# Redesigning a minibinder for a NusG-like protein

The target is a NusG-like N-terminal domain-containing protein from Limisphaerales bacterium.

Target sequence: MIPQASQPQAATMDADRHGTPWFCAYTKPCQEEYAVLHLQRQGIETCLPKIKRRRVVKGVVRWTVGPMFPRYVFVRSGDASLQARIRSTRGVVRLVSFGGRPGVVPEELIEALRQRCPDEVLEVDRTDFQAGEKVRIIAGPCAGMEAIFERSTTQRERVVILLKIMASVARLQVERQMLARSDDVD

Starting binder: QEVVFPASPEFMFLIELFLSPDEAPKISEEERERRVEKLRELFLKKNKSGDPDVIRMTLEEMKEVLLEFL

Modelled complex:
């Protein structure tokens, strides 16, 4: 249950999330949902961004839903005791750490992911893009954002774009079907 | 046209995660830390900020770093 902090999310949730940091948990393969389930049972707030992919296999178009970042789940934790419990939760291998300390994920990233993906079924047009072309992300956690198309990878369904986030620029590898020309959007 | 972002290992990791979501989980923790430090060093070489904890550069410079990192 991915958005479980969102159930009868009215008054029963702690609305004051300021100052409580986010971290990134590394899960066992294909156990992202399993880890989320057990983390949520402990009352730990999670964020598991997912994408819906259009796949074409032998002429058949299928839609699949899976983690946008395989093996990673974002978790909210306010103290070391809770971090220890996260590390021992079923499906969780460790917290992503740097210099022996868990790395803090900016809350702005989590908010952006949640704002963009409250509920997502986006159809992706077949389009060829040229390097330097301004494109619009139409699916996934960054939907609605503009980016610069850079190149296709050797796997034709994956492309590289440059995305501006909070005055920062990140280079992303995304599914080609998640993009549209800016002129074709609204 | 300038971008400003933290030089922290966490932010370098997030950049890598967004760049290569299918490959990021396949590398060892030790290799991930080496790649994060390499990316940080590449950004710092072109950094226009006087604060070593902050990266400031043009979008074009950032693109050059990311292409070199690959």
């Amino acid at each position: 249950m991915i958005p479980q902090a969102s159930q009868p999310q009215a008054a029963t949730m702690d609305a004051d999330r300021h100052g409580t940091p986010w971290f990134c948990a590394y899960t066992k393969p294909c156990q992202e949902e399993y880890a989320v389930l057990h983390l949520q049972r402990q009352g730990i707030e999670t964020c598991l961004p997912k994408i819906k992919r259009r796949r074409v296999v032998k002429g058949v178009v299928r839609w699949t839903v899976g983690p946008m970042f395989p093996r990673y789940v974002f978790v909210r934790s306010g103290d070391a005791s809770l971090q220890a419990r996260i590390r021992s939760t079923r499906g969780v291998v460790r917290l992503v750490s740097f210099g022996g300390r868990p790395g803090v994920v900016p809350e702005e990233l989590i908010e952006a992911l949640r704002q963009r993906c409250p509920d997502e079924v986006l159809e992706v047009d077949r389009t060829d893009f040229q390097a330097g072309e301004k494109v619009r992300i139409i699916a996934g956690p960054c939907a609605g954002m503009e980016a610069i198309f850079e190149r296709s990878t050797t796997q034709r369904e994956r492309v590289v774009i440059l995305l501006k986030i909070m005055a920062s620029v990140a280079r992303l590898q995304v599914e080609r079907q998640m993009l549209a020309r800016s002129d074709d959007v609204d | 046209q300038e971008v400003v972002f933290p030089a922290s290992p966490e932010f370098m990791f997030l950049i890598e995660l967004f760049l290569s979501p299918d490959e990021a989980p396949k590398i060892s923790e030790e290799e991930r830390e080496r790649r994060v430090e390499k990316l940080r060093e590449l950004f710092l070489k072109k950094n226009k900020s006087g604060d070593p904890d902050v990266i400031r550069m043009t979008l074009e410079e950032m693109k050059e770093v990311l292409l070199e990192f690959l």

Every structure and binding effect here is a computed estimate, and none has been measured.

## Round 1

Is a variant with F to E at position 13, L to Y at 17, D to R at 22 and E to V at 29 an improvement or a regression over the starting design?

Result: A large predicted regression. Binder F13 originally rests against target C24, Y72, V96 and F98, and binder L17 against target F69 and Y72. A charge probably suits this oily patch poorly, and binder V29 cannot keep the salt bridge to target R94. The variant has no reliable placement, and the starting design remains the running best.

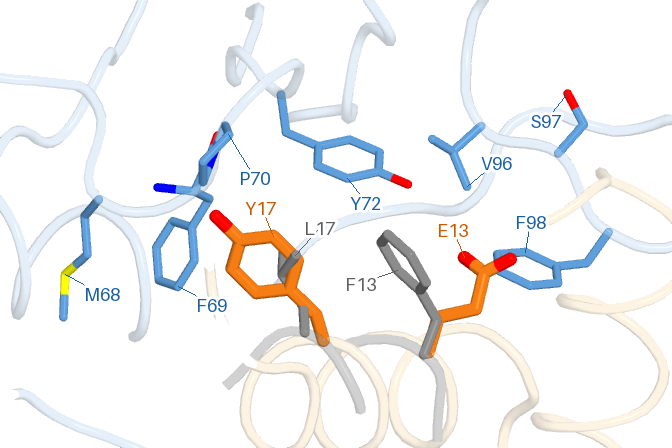
L to Y at 17 and F to E at 13 on the earlier pose near target F69, Y72 and F98, with old side chains gray, new ones orange and target residues blue. Throughout, dashed lines are the polar contacts of just the one model drawn; the text counts only contacts that most of the models share.

## Round 2

Do V to Y at position 3, L to G at 14, E to R at 29 and M to R at 62 weaken or strengthen binding?

Result: They sharply weaken predicted binding. The binder adopts a different pose, with its Y3 against target P106 and its R62 paired with target E108. Binder position 14 loses target L109, and position 29 loses target R94. Glycine may also loosen the first helix.

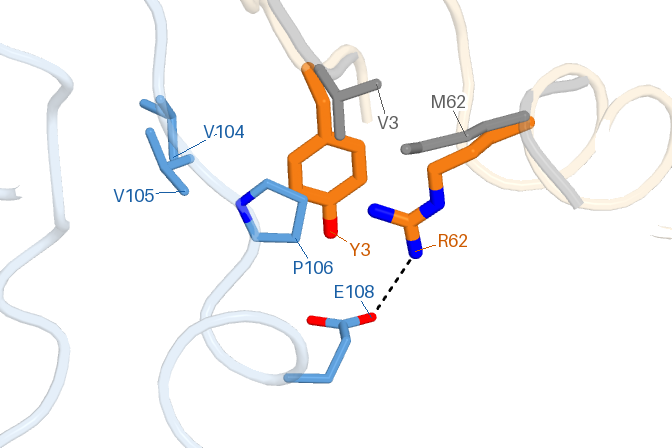
V to Y at 3 and M to R at 62, with the old binder overlaid on the new pose, near target P106 and E108.

## Round 3

Do L to E at position 17 and L to W at 66 damage binding?

Result: They do; predicted binding suffers badly. No convincing pose emerges. Glutamate is probably a poor partner for the rings of target F69 and Y72, though the bulkier binder W66, replacing a residue with no lasting target contact, could also contribute.

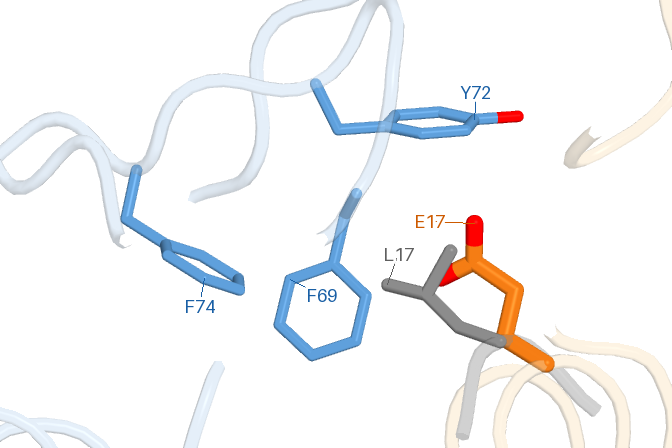
L to E at 17 on the earlier pose, beside target F69, Y72 and F74.

## Round 4

How would L to I at position 14 and E to W at 29 change engagement with the target?

Result: Modelled engagement weakens greatly. The binder's placement becomes uncertain. Tryptophan cannot form a salt bridge with target R94, and isoleucine, which branches close to the backbone, may fit target L109 less well.

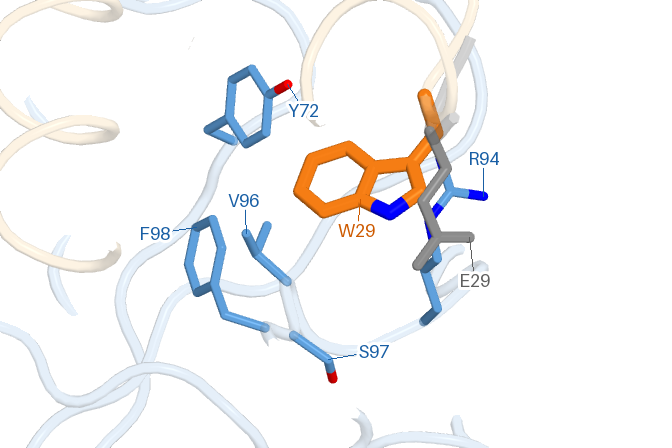
E to W at 29 on the earlier pose, near target R94, V96 and F98.

## Round 5

What happens to predicted affinity with A to N at position 24 and M to F at 62?

Result: It falls steeply. Binder A24 only grazes target Y72, and binder M62 has no consistent target contact, so the contacts don't explain why the variant lacks a dependable pose.

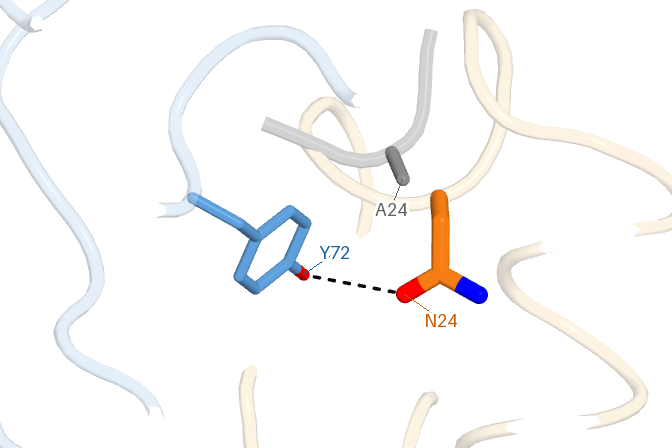
A to N at 24, beside target Y72.

## Round 6

With F to I at position 5, P to S at 9, F to H at 13 and L to W at 19, would binding suffer?

Result: Yes, predicted binding would suffer heavily. The variant has no clear placement. Binder P9 and F13 both lean on target F98, while binder F5 and L19 make no regular target contact. As in round 1, a more polar residue at 13 is a plausible culprit.

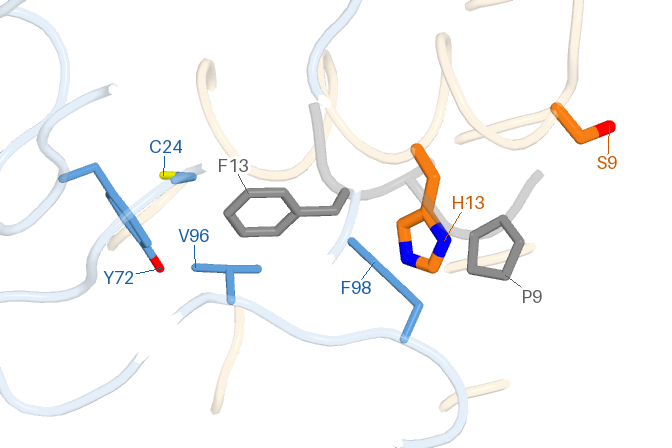
F to H at 13 and P to S at 9, near target C24, Y72, V96 and F98.

## Round 7

Are F to Y at position 11 and L to R at 17 an improvement or a regression over the running best?

Result: A large predicted regression. The pose is again unresolved. Binder F11 has no persistent target contact, which casts more suspicion on position 17. Positive charge appears to suit target F69 and Y72 no better than negative charge.

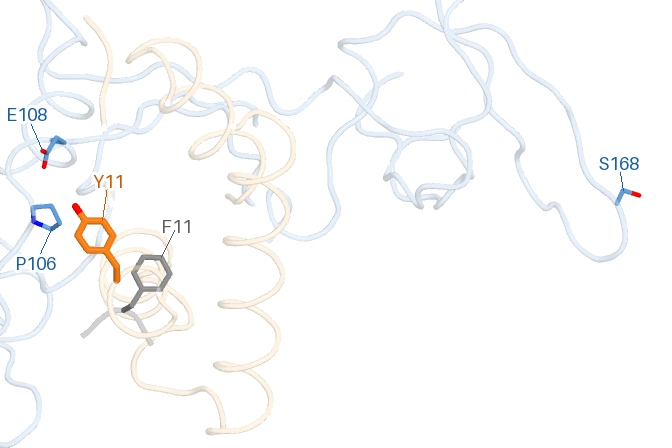
F to Y at 11, near target P106, E108 and S168.

## Round 8

Do V to I at position 3 and S to F at 20 weaken or strengthen binding?

Result: They strengthen predicted binding, and both are carried into the new running best. Neither original residue holds a target contact. Now binder F20 lies against target I148, and binder I3 brushes target L163 and M166.

The pose shifts, bringing binder V4, F5 and P6 onto target A170, M166 and V169 respectively, while binder P25 leaves target P70. Covering more hydrophobic surface may explain the gain, but neither change can be credited alone.

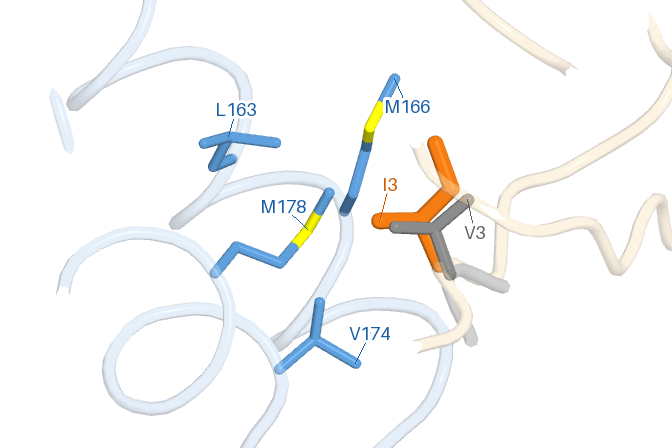
V to I at 3, with the old binder overlaid on the new pose, near target L163 and M166.

## Round 9

Do P to G at position 6, F to L at 11, L to I at 59 and K to V at 63 damage binding?

Result: They do, severely, in the prediction. No trustworthy pose remains. In the running best, binder P6 meets target V169, and binder F11 meets target I165 and M166. Binder K63 and, faintly, L59 touch target M145 and F149. Smaller side chains may leave gaps here.

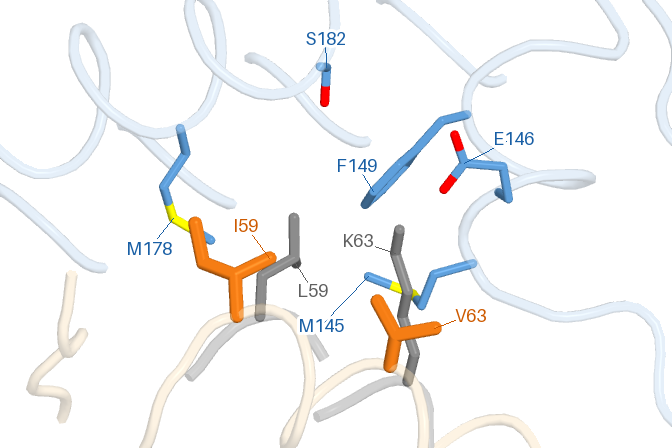
K to V at 63 and L to I at 59 on the earlier pose, near target M145 and F149.

## Round 10

How would I to W at position 15 and L to A at 19 change engagement?

Result: Predicted engagement becomes much weaker. Binder I15 and L19 both cover target L162, with I15 also reaching target M166. The variant binds in another pose, its W15 against target I2 and P3 and its A19 out of contact. This target helix seems to prefer medium-sized aliphatic partners.

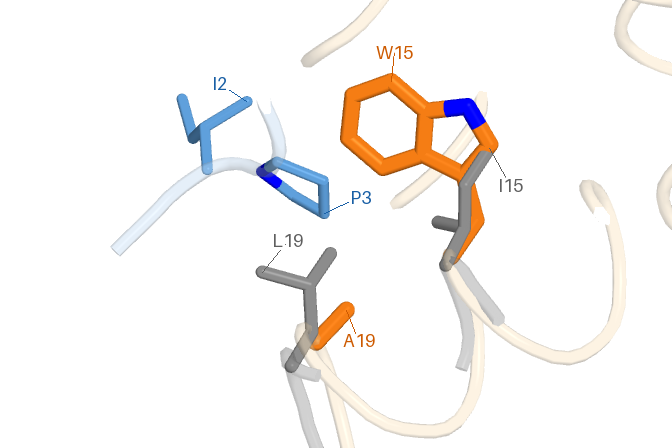
I to W at 15 and L to A at 19, with the old binder overlaid on the new pose, near target I2 and P3.

## Round 11

How does predicted affinity respond to E to D at position 2 and P to A at 6?

Result: It drops a long way. Binder position 2 stays out of contact, while position 6 loses target V169. As the pose shifts, binder V4 leaves target A170, and binder F5 and F11 leave target M166. Binder P25 regains target P70, apparently too little to compensate. Proline's rigidity may help position the first strand.

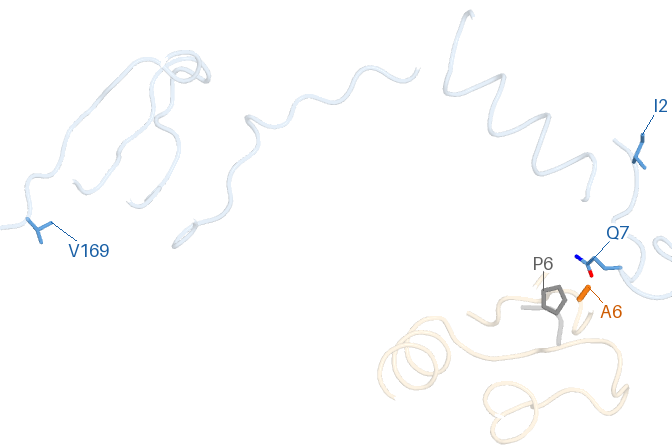
P to A at 6, near target I2, Q7 and V169.

## Round 12

Would binding suffer with L to A at position 17 and K to A at 63?

Result: Yes, predicted binding would be far worse. The binder finds no well-defined pose. Alanine is probably too short to reach target F69 and Y72 from binder position 17, or target M145 and F149 from position 63.

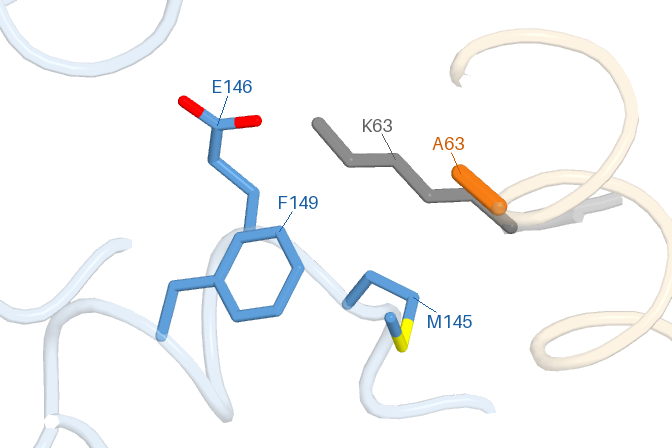
K to A at 63 on the earlier pose, near target M145, E146 and F149.

## Round 13

Are E to L at position 2 and R to Y at 56 an improvement or a regression over the running best?

Result: A large predicted regression. Neither position has a lasting target contact before or after. Yet the pose shifts, and binder V4, F5 and P6 lose target A170, M166 and V169. The contacts don't reveal what causes the shift.

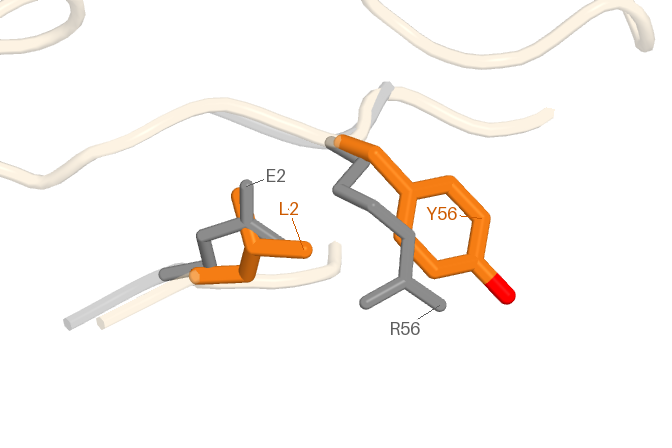
R to Y at 56 and E to L at 2, with the old binder overlaid on the new pose and no target residue close enough to draw.

## Round 14

Do F to L at position 5 and L to A at 17 weaken or strengthen binding?

Result: They weaken predicted binding greatly, leaving the pose uncertain. Binder position 5 loses the ring that rests on target M166. Alanine at 17 accompanies a loss again, suggesting that target F69 and Y72 need a fuller hydrophobic partner.

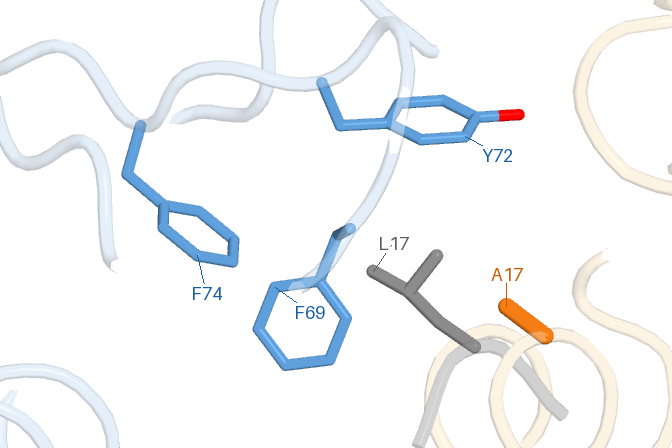
L to A at 17 on the earlier pose, beside target F69, Y72 and F74.

## Round 15

Do F to Y at position 5, F to S at 18, L to I at 19 and P to A at 25 damage binding?

Result: They do; modelled binding deteriorates sharply. No credible pose is found. Binder F18 spans target F69, L109, R158, I161, L162 and I165, a surface that small, polar serine is unlikely to cover. The other changes may disturb contacts with target M166 (binder 5), L162 (binder 19), and R71 and Y72 (binder 25).

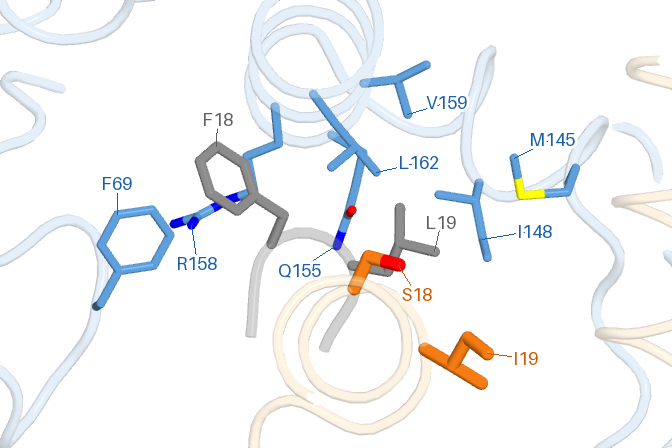
F to S at 18 and L to I at 19 on the earlier pose, near target F69, R158 and L162.

## Round 16

How would P to D at position 9, E to S at 10, K to E at 63 and L to I at 70 change engagement?

Result: Predicted engagement strengthens, and all four changes join the running best. Binder D9 keeps the contact with target F98. Binder S10 stays against target F98 and G103, and its short polar side chain suits a new hydrogen bond to the backbone of target V104. Binder position 63 trades target M145 and F149 for L163, while position 70 goes from skimming target P141 to resting on Q155, R156 and V159.

In the shifted pose, binder I3 settles on target M166, binder V4 makes a backbone hydrogen bond to target Q173, and binder P6 moves from target V169 to P106. Binder V4 and F13 give up target A170 and C24, respectively. No single change can claim the gain.

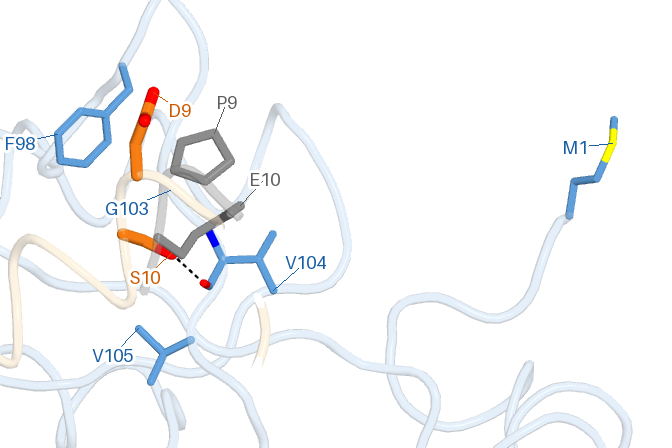
E to S at 10 and P to D at 9, near target F98, G103 and V104.

## Round 17

What do V to Q at position 4 and L to M at 14 do to predicted affinity?

Result: It holds about steady, and the running best stays. Binder Q4 retains the hydrogen bond to target Q173, which uses the binder's backbone. Flexible, hydrophobic binder M14 keeps target F74 and V105 and adds L109, without a clear benefit.

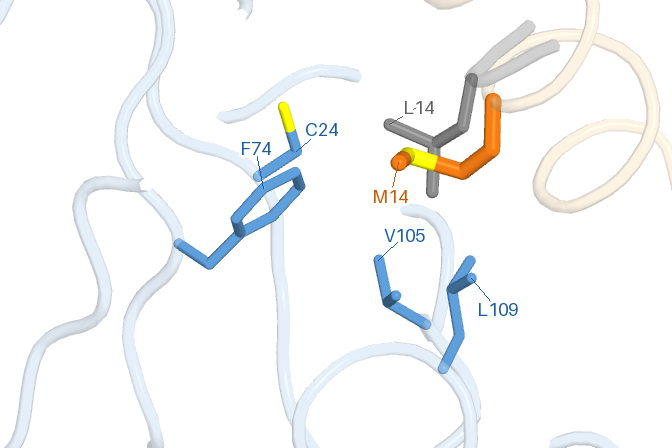
L to M at 14, near target F74, V105 and L109.

## What this target wants

The best design combines the changes from rounds 8 and 16. It is predicted to bind far better than the start, with a confidently modelled interface.

Final binder: QEIVFPASDSFMFLIELFLFPDEAPKISEEERERRVEKLRELFLKKNKSGDPDVIRMTLEEMEEVLLEFI

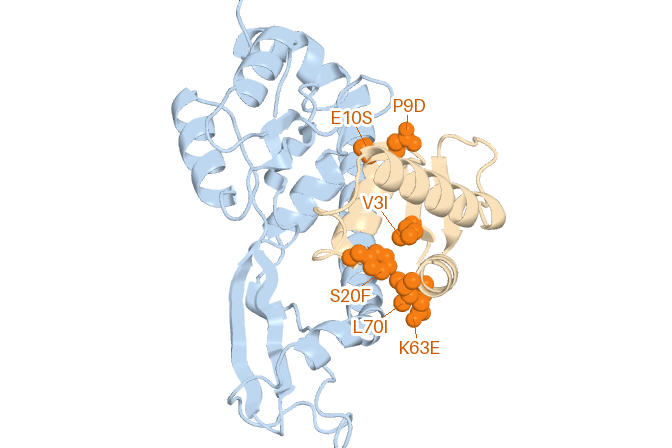
The final complex, with the target pale blue, the binder pale orange and side chains that differ from the start as orange spheres.

The predictions favor a hydrophobic first helix. Binder F13 and L17 cover the patch formed by target F69, Y72, V96 and F98, while binder F18 bridges from target F69 to I161, L162 and I165. Binder position 14 appears to accept leucine or methionine against target F74 and V105.

They also favor nonpolar cover along the target helix carrying V159, L162 and M166, supplied by binder I3, F5, F11, I15 and L19, together with L59, M62, L66, L67 and I70.

Polar contacts complete the modelled interface. Binder S10 bonds to the backbone of target V104, and binder E23 pairs with target R151. The backbones of binder V4, F18, L19 and P25 bond to target Q173, R158, Q155 and Y26, respectively.

The predictions argue against polar or charged residues at binder positions 13, 17 and 18, and against shrinking P6, L17 or L19. Even positions away from the target deserve caution. Since every round combines changes, these preferences for individual positions remain inferences.